Target, dihydroneopterin aldolase from Rhodospirillales: MNKLFATVTAPVPRSAPAALSTRCFVRDLVMDALIGVYAHERAKPQRIRLNLDLEVIAPGVTGEDMATIVKGVVTQGHVTLVETLAERIAERCLADARVTMAKVRVEKLDVFPDAASVGVEIERARA

Starting minibinder, 63 residues: SMRETEIPLHRRDLVVLQARYDRAARELAAHPGGPRGDRLRQQMADIVEIRRVVEAKLAALLA

The target site had a loop region, including Val37, Tyr38, Ala39, Thr80 and Leu81, beside a helix bearing Thr84 and the charged Glu83, Glu87, Arg88 and Glu91. All structures and outcomes here were computed, not measured, and real binding may differ.

On the binder's first helix, Thr5 lay against target Glu91, and Leu9 against target Thr84, Glu87 and Arg88. Binder Glu6 and Arg12 formed salt bridges with target Arg88 and Glu87, respectively, and binder Asp13 hydrogen-bonded to target Thr84. Binder Val16 met target Leu81, while binder Leu17 met target Val37 and Thr80. From the binder's second helix, Gln43, Asp46 and Ile47 gathered around target Tyr38, with Asp46 also hydrogen-bonding to the backbone of target Ala39.

In round 1, D13F made for a worse predicted binder against the target. Binder Asp13 had hydrogen-bonded to target Thr84, and with phenylalanine there the binder could not be placed reliably. A bulky ring unable to accept that bond probably suited the spot poorly. The starting design remained the current lead.

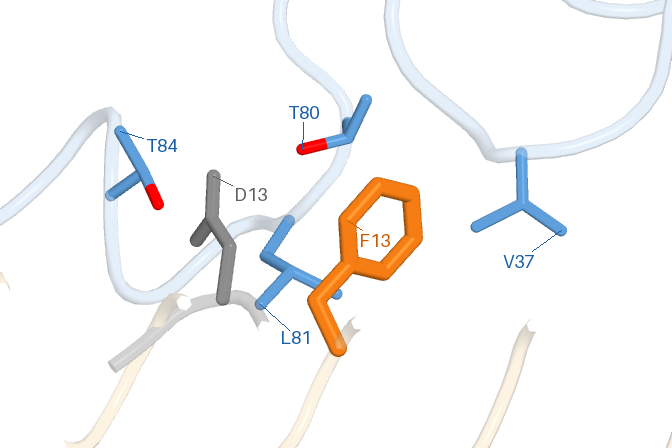
D13F is shown with target Val37, Thr80, Leu81 and Thr84, the old side chain in gray, the new in orange and target residues in blue. Each close-up shows one of several predicted models, with close polar atoms joined by dashes; the text counts only contacts that most of the models share.

With T5H/D13L/Q43I in round 2, the binder ended up with far worse predicted binding. The original residues had contacted target Glu91, Thr84 and Tyr38, respectively, and the variant had no dependable docking position. Losing the carboxylate at binder position 13 may again have mattered, although the three effects could not be separated.

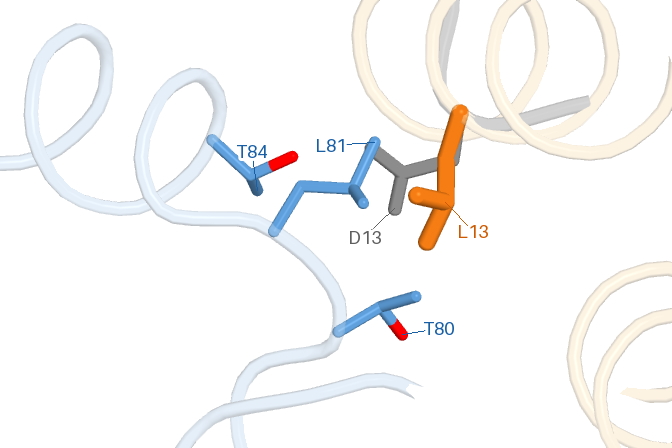
D13L is overlaid on the earlier pose, with target Thr80, Leu81 and Thr84.

The P8R variant of round 3 was predicted to bind better and became the current lead. Binder Pro8 had made no consistent target contact, whereas arginine grazed target Glu87. So light a contact explained little by itself. Attraction to the acidic patch may have helped, as may removing a helix-disrupting proline.

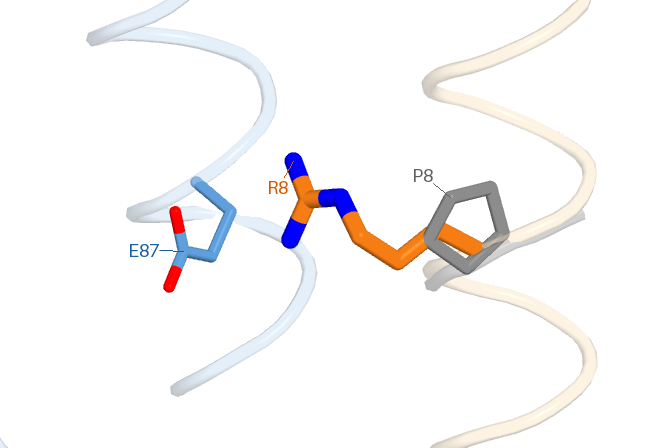
P8R is shown with target Glu87.

In round 4, T5R/D13K/V16I made for a far worse binder in the model. Binder Thr5 and Asp13 had hydrogen-bonded to target Glu91 and Thr84 in the current lead, and binder Val16 had rested on target Leu81. No reliable complex emerged for the variant. Charge reversal at position 13 was one plausible cause.

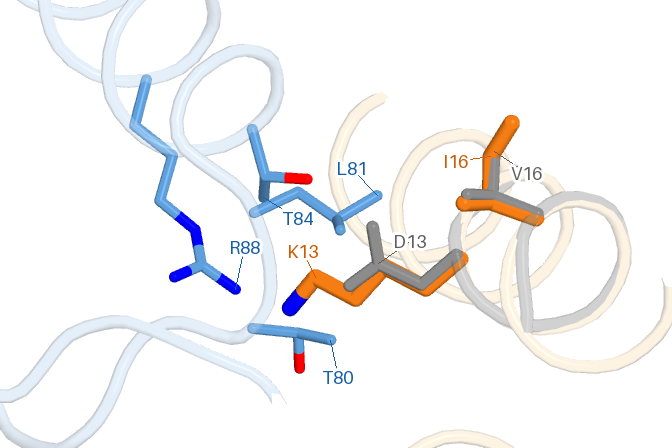
D13K/V16I is overlaid on the earlier pose, with target Thr80, Leu81, Thr84 and Arg88.

As for L9F/H10S/I50V in round 5, predicted binding ended up worse. Binder Phe9 contacted target Glu87 and Arg88, where leucine had covered Thr84 and Glu87. Binder Ser10 lost histidine's faint contact with target Arg88, and binder Val50 settled against target Val37. Elsewhere, binder Leu17 left target Thr80, and binder Lys57 came near the similarly charged target Arg88. Lost packing and added repulsion may both have contributed.

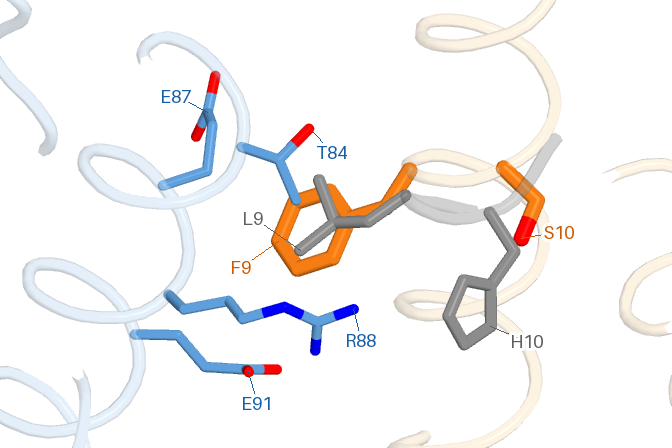
L9F/H10S is shown with target Thr84, Glu87, Arg88 and Glu91.

The L9H/L17Y/I50W variant of round 6 was expected to bind far worse. Binder Leu9 had lain against target Thr84 and Glu87, and binder Leu17 against target Val37 and Thr80, while binder Ile50 had only skimmed the site. The variant found no convincing placement, perhaps because three rings could not fit where aliphatic side chains had been.

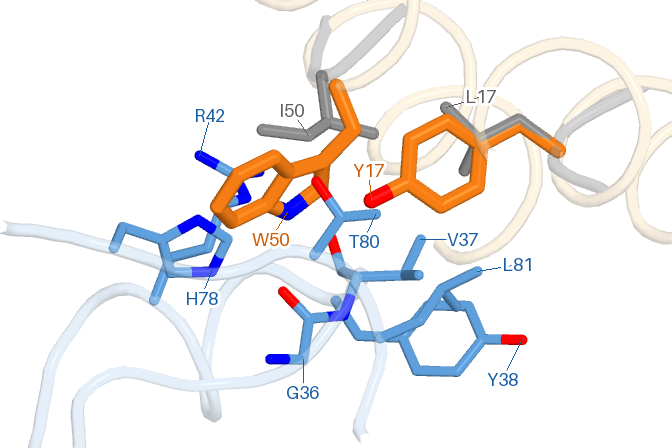
L17Y/I50W is overlaid on the earlier pose, with target residues including Val37, Tyr38, His78 and Thr80.

In round 7, T5S/L9M/I50A made for an essentially unchanged binder in the prediction. Binder Ser5 kept the hydrogen bond to target Glu91, and binder Met9 kept leucine's contacts while adding target Arg88. Binder Ala50, like isoleucine, only brushed the target, and binder Ile47 lost its contact with target Tyr38. Retaining a hydroxyl at position 5 and a nonpolar chain at 9 apparently sufficed, but these substitutions were not carried forward.

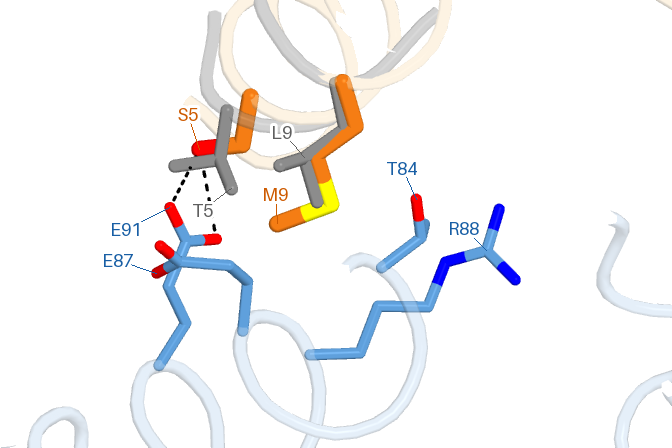
T5S/L9M is shown with target Thr84, Glu87, Arg88 and Glu91.

With D13E/I50Q/K57R in round 8, the binder ended up with far better predicted binding and became the current lead. Binder Glu13 kept aspartate's hydrogen bond to target Thr84 and its contact with Thr80, and also packed against target Leu81 and Thr84. Binder Gln50 replaced glancing contacts with packing against target Val37 and Thr80 and a hydrogen bond to Thr80. Binder Arg57 only grazed target His78 and Thr80, while binder Ile47 gained target Val37. Longer reach at 13 and a polar tip at 50 plausibly suited the two threonines, which offered both hydroxyl and methyl groups, but no substitution was tested alone.

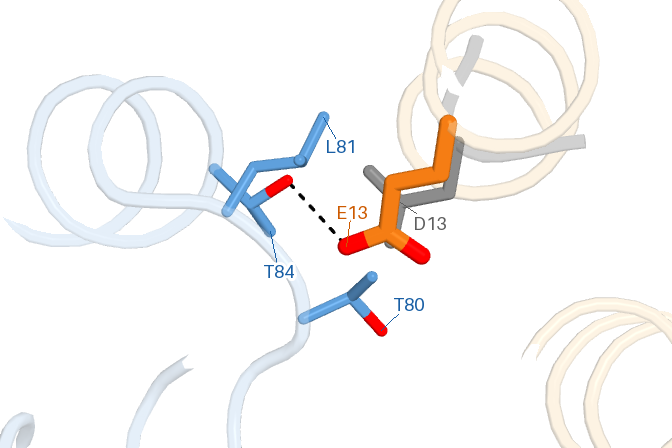
D13E is shown with target Thr80, Leu81 and Thr84.

The E13Q variant of round 9 was predicted to bind far worse. Binder Glu13 had engaged target Thr80, Leu81 and Thr84, and glutamine left the docking uncertain. Because glutamine has nearly the same shape and can still hydrogen-bond, the negative charge appeared important. Glu13 had no salt bridge to the target, so the contacts did not fully explain this.

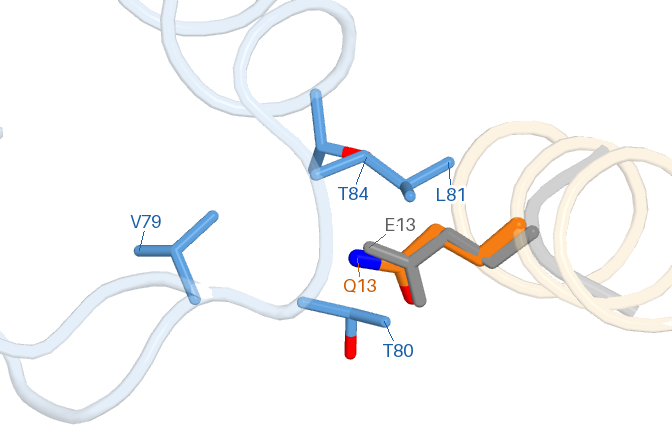
E13Q is overlaid on the earlier pose, with target Val79, Thr80, Leu81 and Thr84.

In round 10, S1Y/T5N/V16L made for a far worse modelled binder. Binder Ser1 had brushed target Glu91, binder Thr5 had hydrogen-bonded to it, and binder Val16 had met target Leu81. The variant could not be positioned with confidence. Losing the hydroxyl at 5 or enlarging the side chain at 16 might have been responsible.

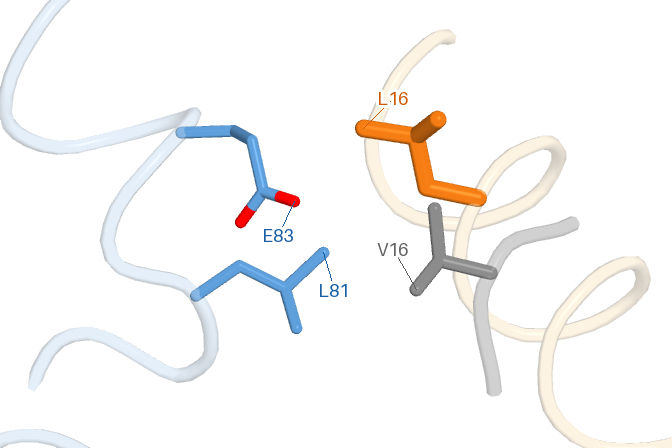
V16L is shown with target Leu81 and Glu83.

As for R12G in round 11, computed binding ended up far worse. Binder Arg12 had formed salt bridges with target Glu83 and Glu87, despite lying near target Arg124. With glycine, no trustworthy complex emerged. Loss of the charge pairing was the likely cause, and glycine may also have loosened the helix.

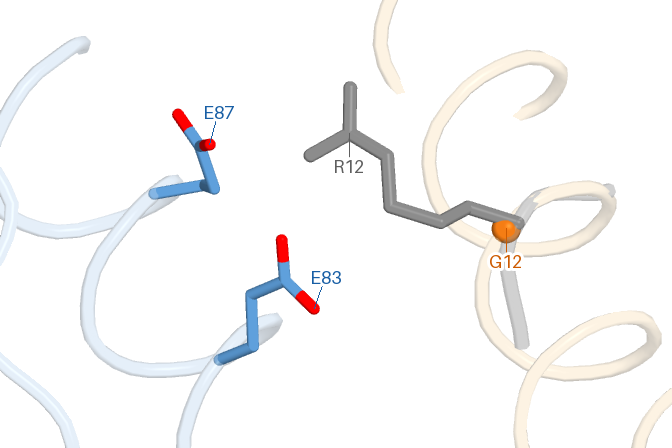
R12G is overlaid on the earlier pose, with target Glu83 and Glu87.

The E13I variant of round 12 was expected to bind far worse. Binder Glu13 had combined packing with a hydrogen bond to target Thr84, whereas isoleucine could offer only packing and gave no reliable placement. Nonpolar surface alone seemed insufficient here.

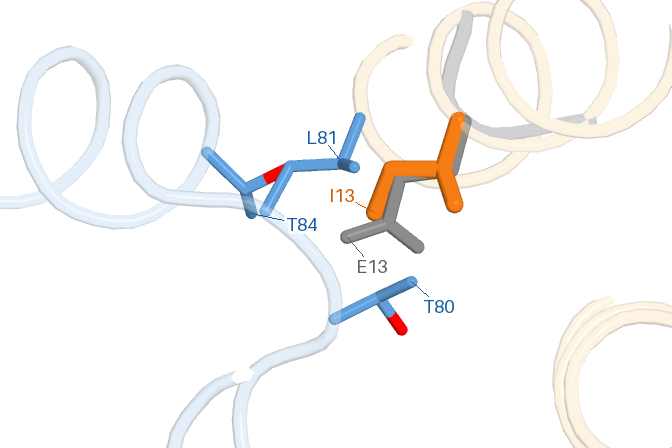
E13I is overlaid on the earlier pose, with target Thr80, Leu81 and Thr84.

In round 13, R12Y/E13R/R20V made for a far worse predicted binder. It removed the binder arginine that paired with target Glu83 and Glu87, reversed the charge facing target Thr84, and shortened a side chain that had skimmed target Val37, Tyr38 and Leu81. The docking was unresolved, and earlier single substitutions suggested positions 12 and 13 as the causes.

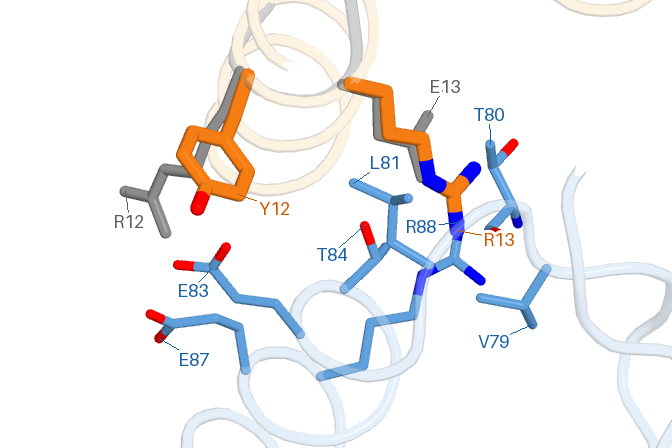
R12Y/E13R is overlaid on the earlier pose, with target residues including Thr80, Glu83, Thr84 and Glu87.

With Q50D in round 14, modelled binding ended up far worse. Binder Gln50 had lain against target Val37 and hydrogen-bonded to target Thr80, while aspartate gave no dependable complex. Isoleucine and alanine had been tolerated earlier without that bond, so a charge beside the nonpolar Val37 may have added a penalty of its own.

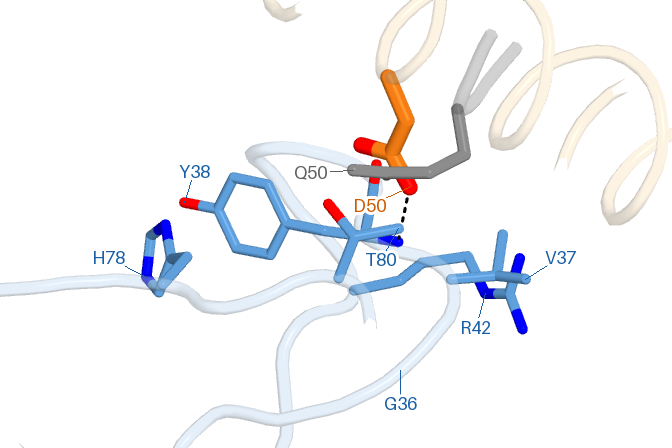
Q50D is shown with target residues including Val37, Arg42, His78 and Thr80.

The R12P/V16E/R57V variant of round 15 was predicted to bind far worse. It gave up the salt bridges of binder Arg12, the nonpolar contact of binder Val16 with target Leu81, and the light contacts of binder Arg57, and could not be placed reliably. Proline within the helix may have compounded these losses.

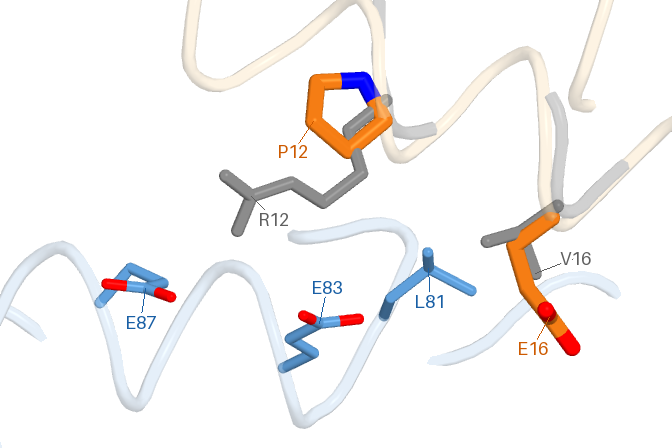
R12P/V16E is overlaid on the earlier pose, with target Leu81, Glu83 and Glu87.

In round 16, E13F/V16E/Q50A made for a far worse binder in the model, and the binder shifted on the target. Binder Phe13 lay against target Val37 and Leu81, and binder Ala50 against target Val37 and Tyr38, without the former hydrogen bonds to the threonines. Binder Glu16 lost valine's hold on target Leu81. Binder Met2 gained target Glu87, Arg88 and Glu91, but binder Thr5 and Leu9 lost target Glu91 and Thr84, respectively. The new packing apparently could not replace the old interactions.

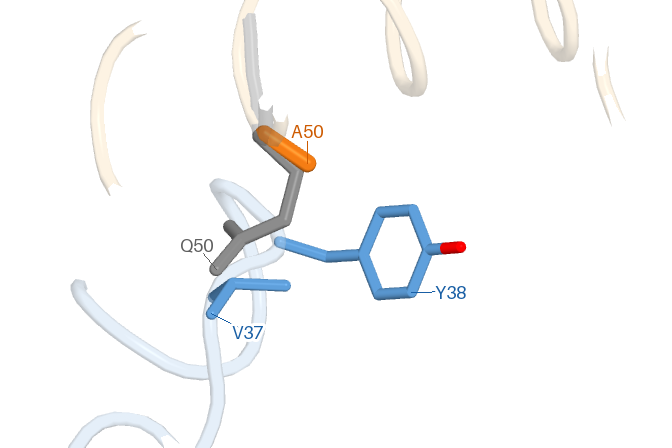
Q50A is shown with target Val37 and Tyr38, with the earlier binder overlaid on the new pose.

The best design overall came from round 8, carried P8R/D13E/I50Q/K57R, and was predicted to bind far better than the start, with a confidently modelled interface: SMRETEIRLHRRELVVLQARYDRAARELAAHPGGPRGDRLRQQMADIVEQRRVVEARLAALLA

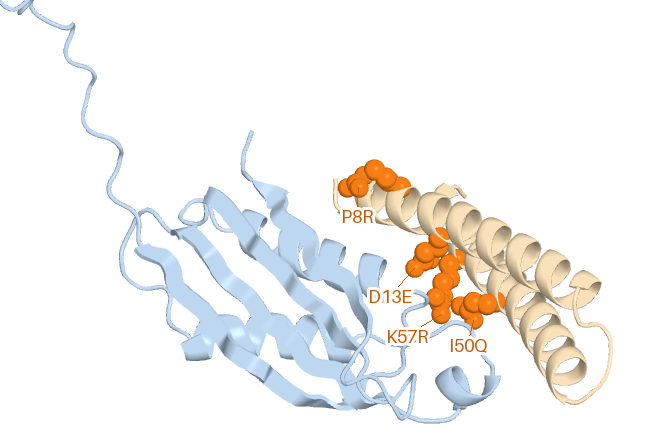
The final complex is shown with the target in pale blue, the binder in pale orange and the substituted side chains as orange spheres.

The predictions favored an acidic side chain at binder position 13, glutamate in the best design, facing target Thr80, Leu81 and Thr84. They also favored arginine at binder position 12 to pair with target Glu83 and Glu87, and glutamine at 50 to meet target Val37 and Thr80. Single substitutions supported each of these, as well as arginine over proline at position 8.

Less directly, the favored binders kept a small hydroxyl side chain at 5, leucine or methionine at 9, and aliphatic residues at 16 and 17. They also retained binder Glu6 opposite target Arg88 and binder Gln43, Asp46 and Ile47 around target Tyr38, none of which was tested alone. The predictions disfavored neutral or positive residues at binder position 13, loss of Arg12 and aspartate at 50, and, in combined substitutions only, rings at 9, 17 and 50 or a larger or charged residue at 16.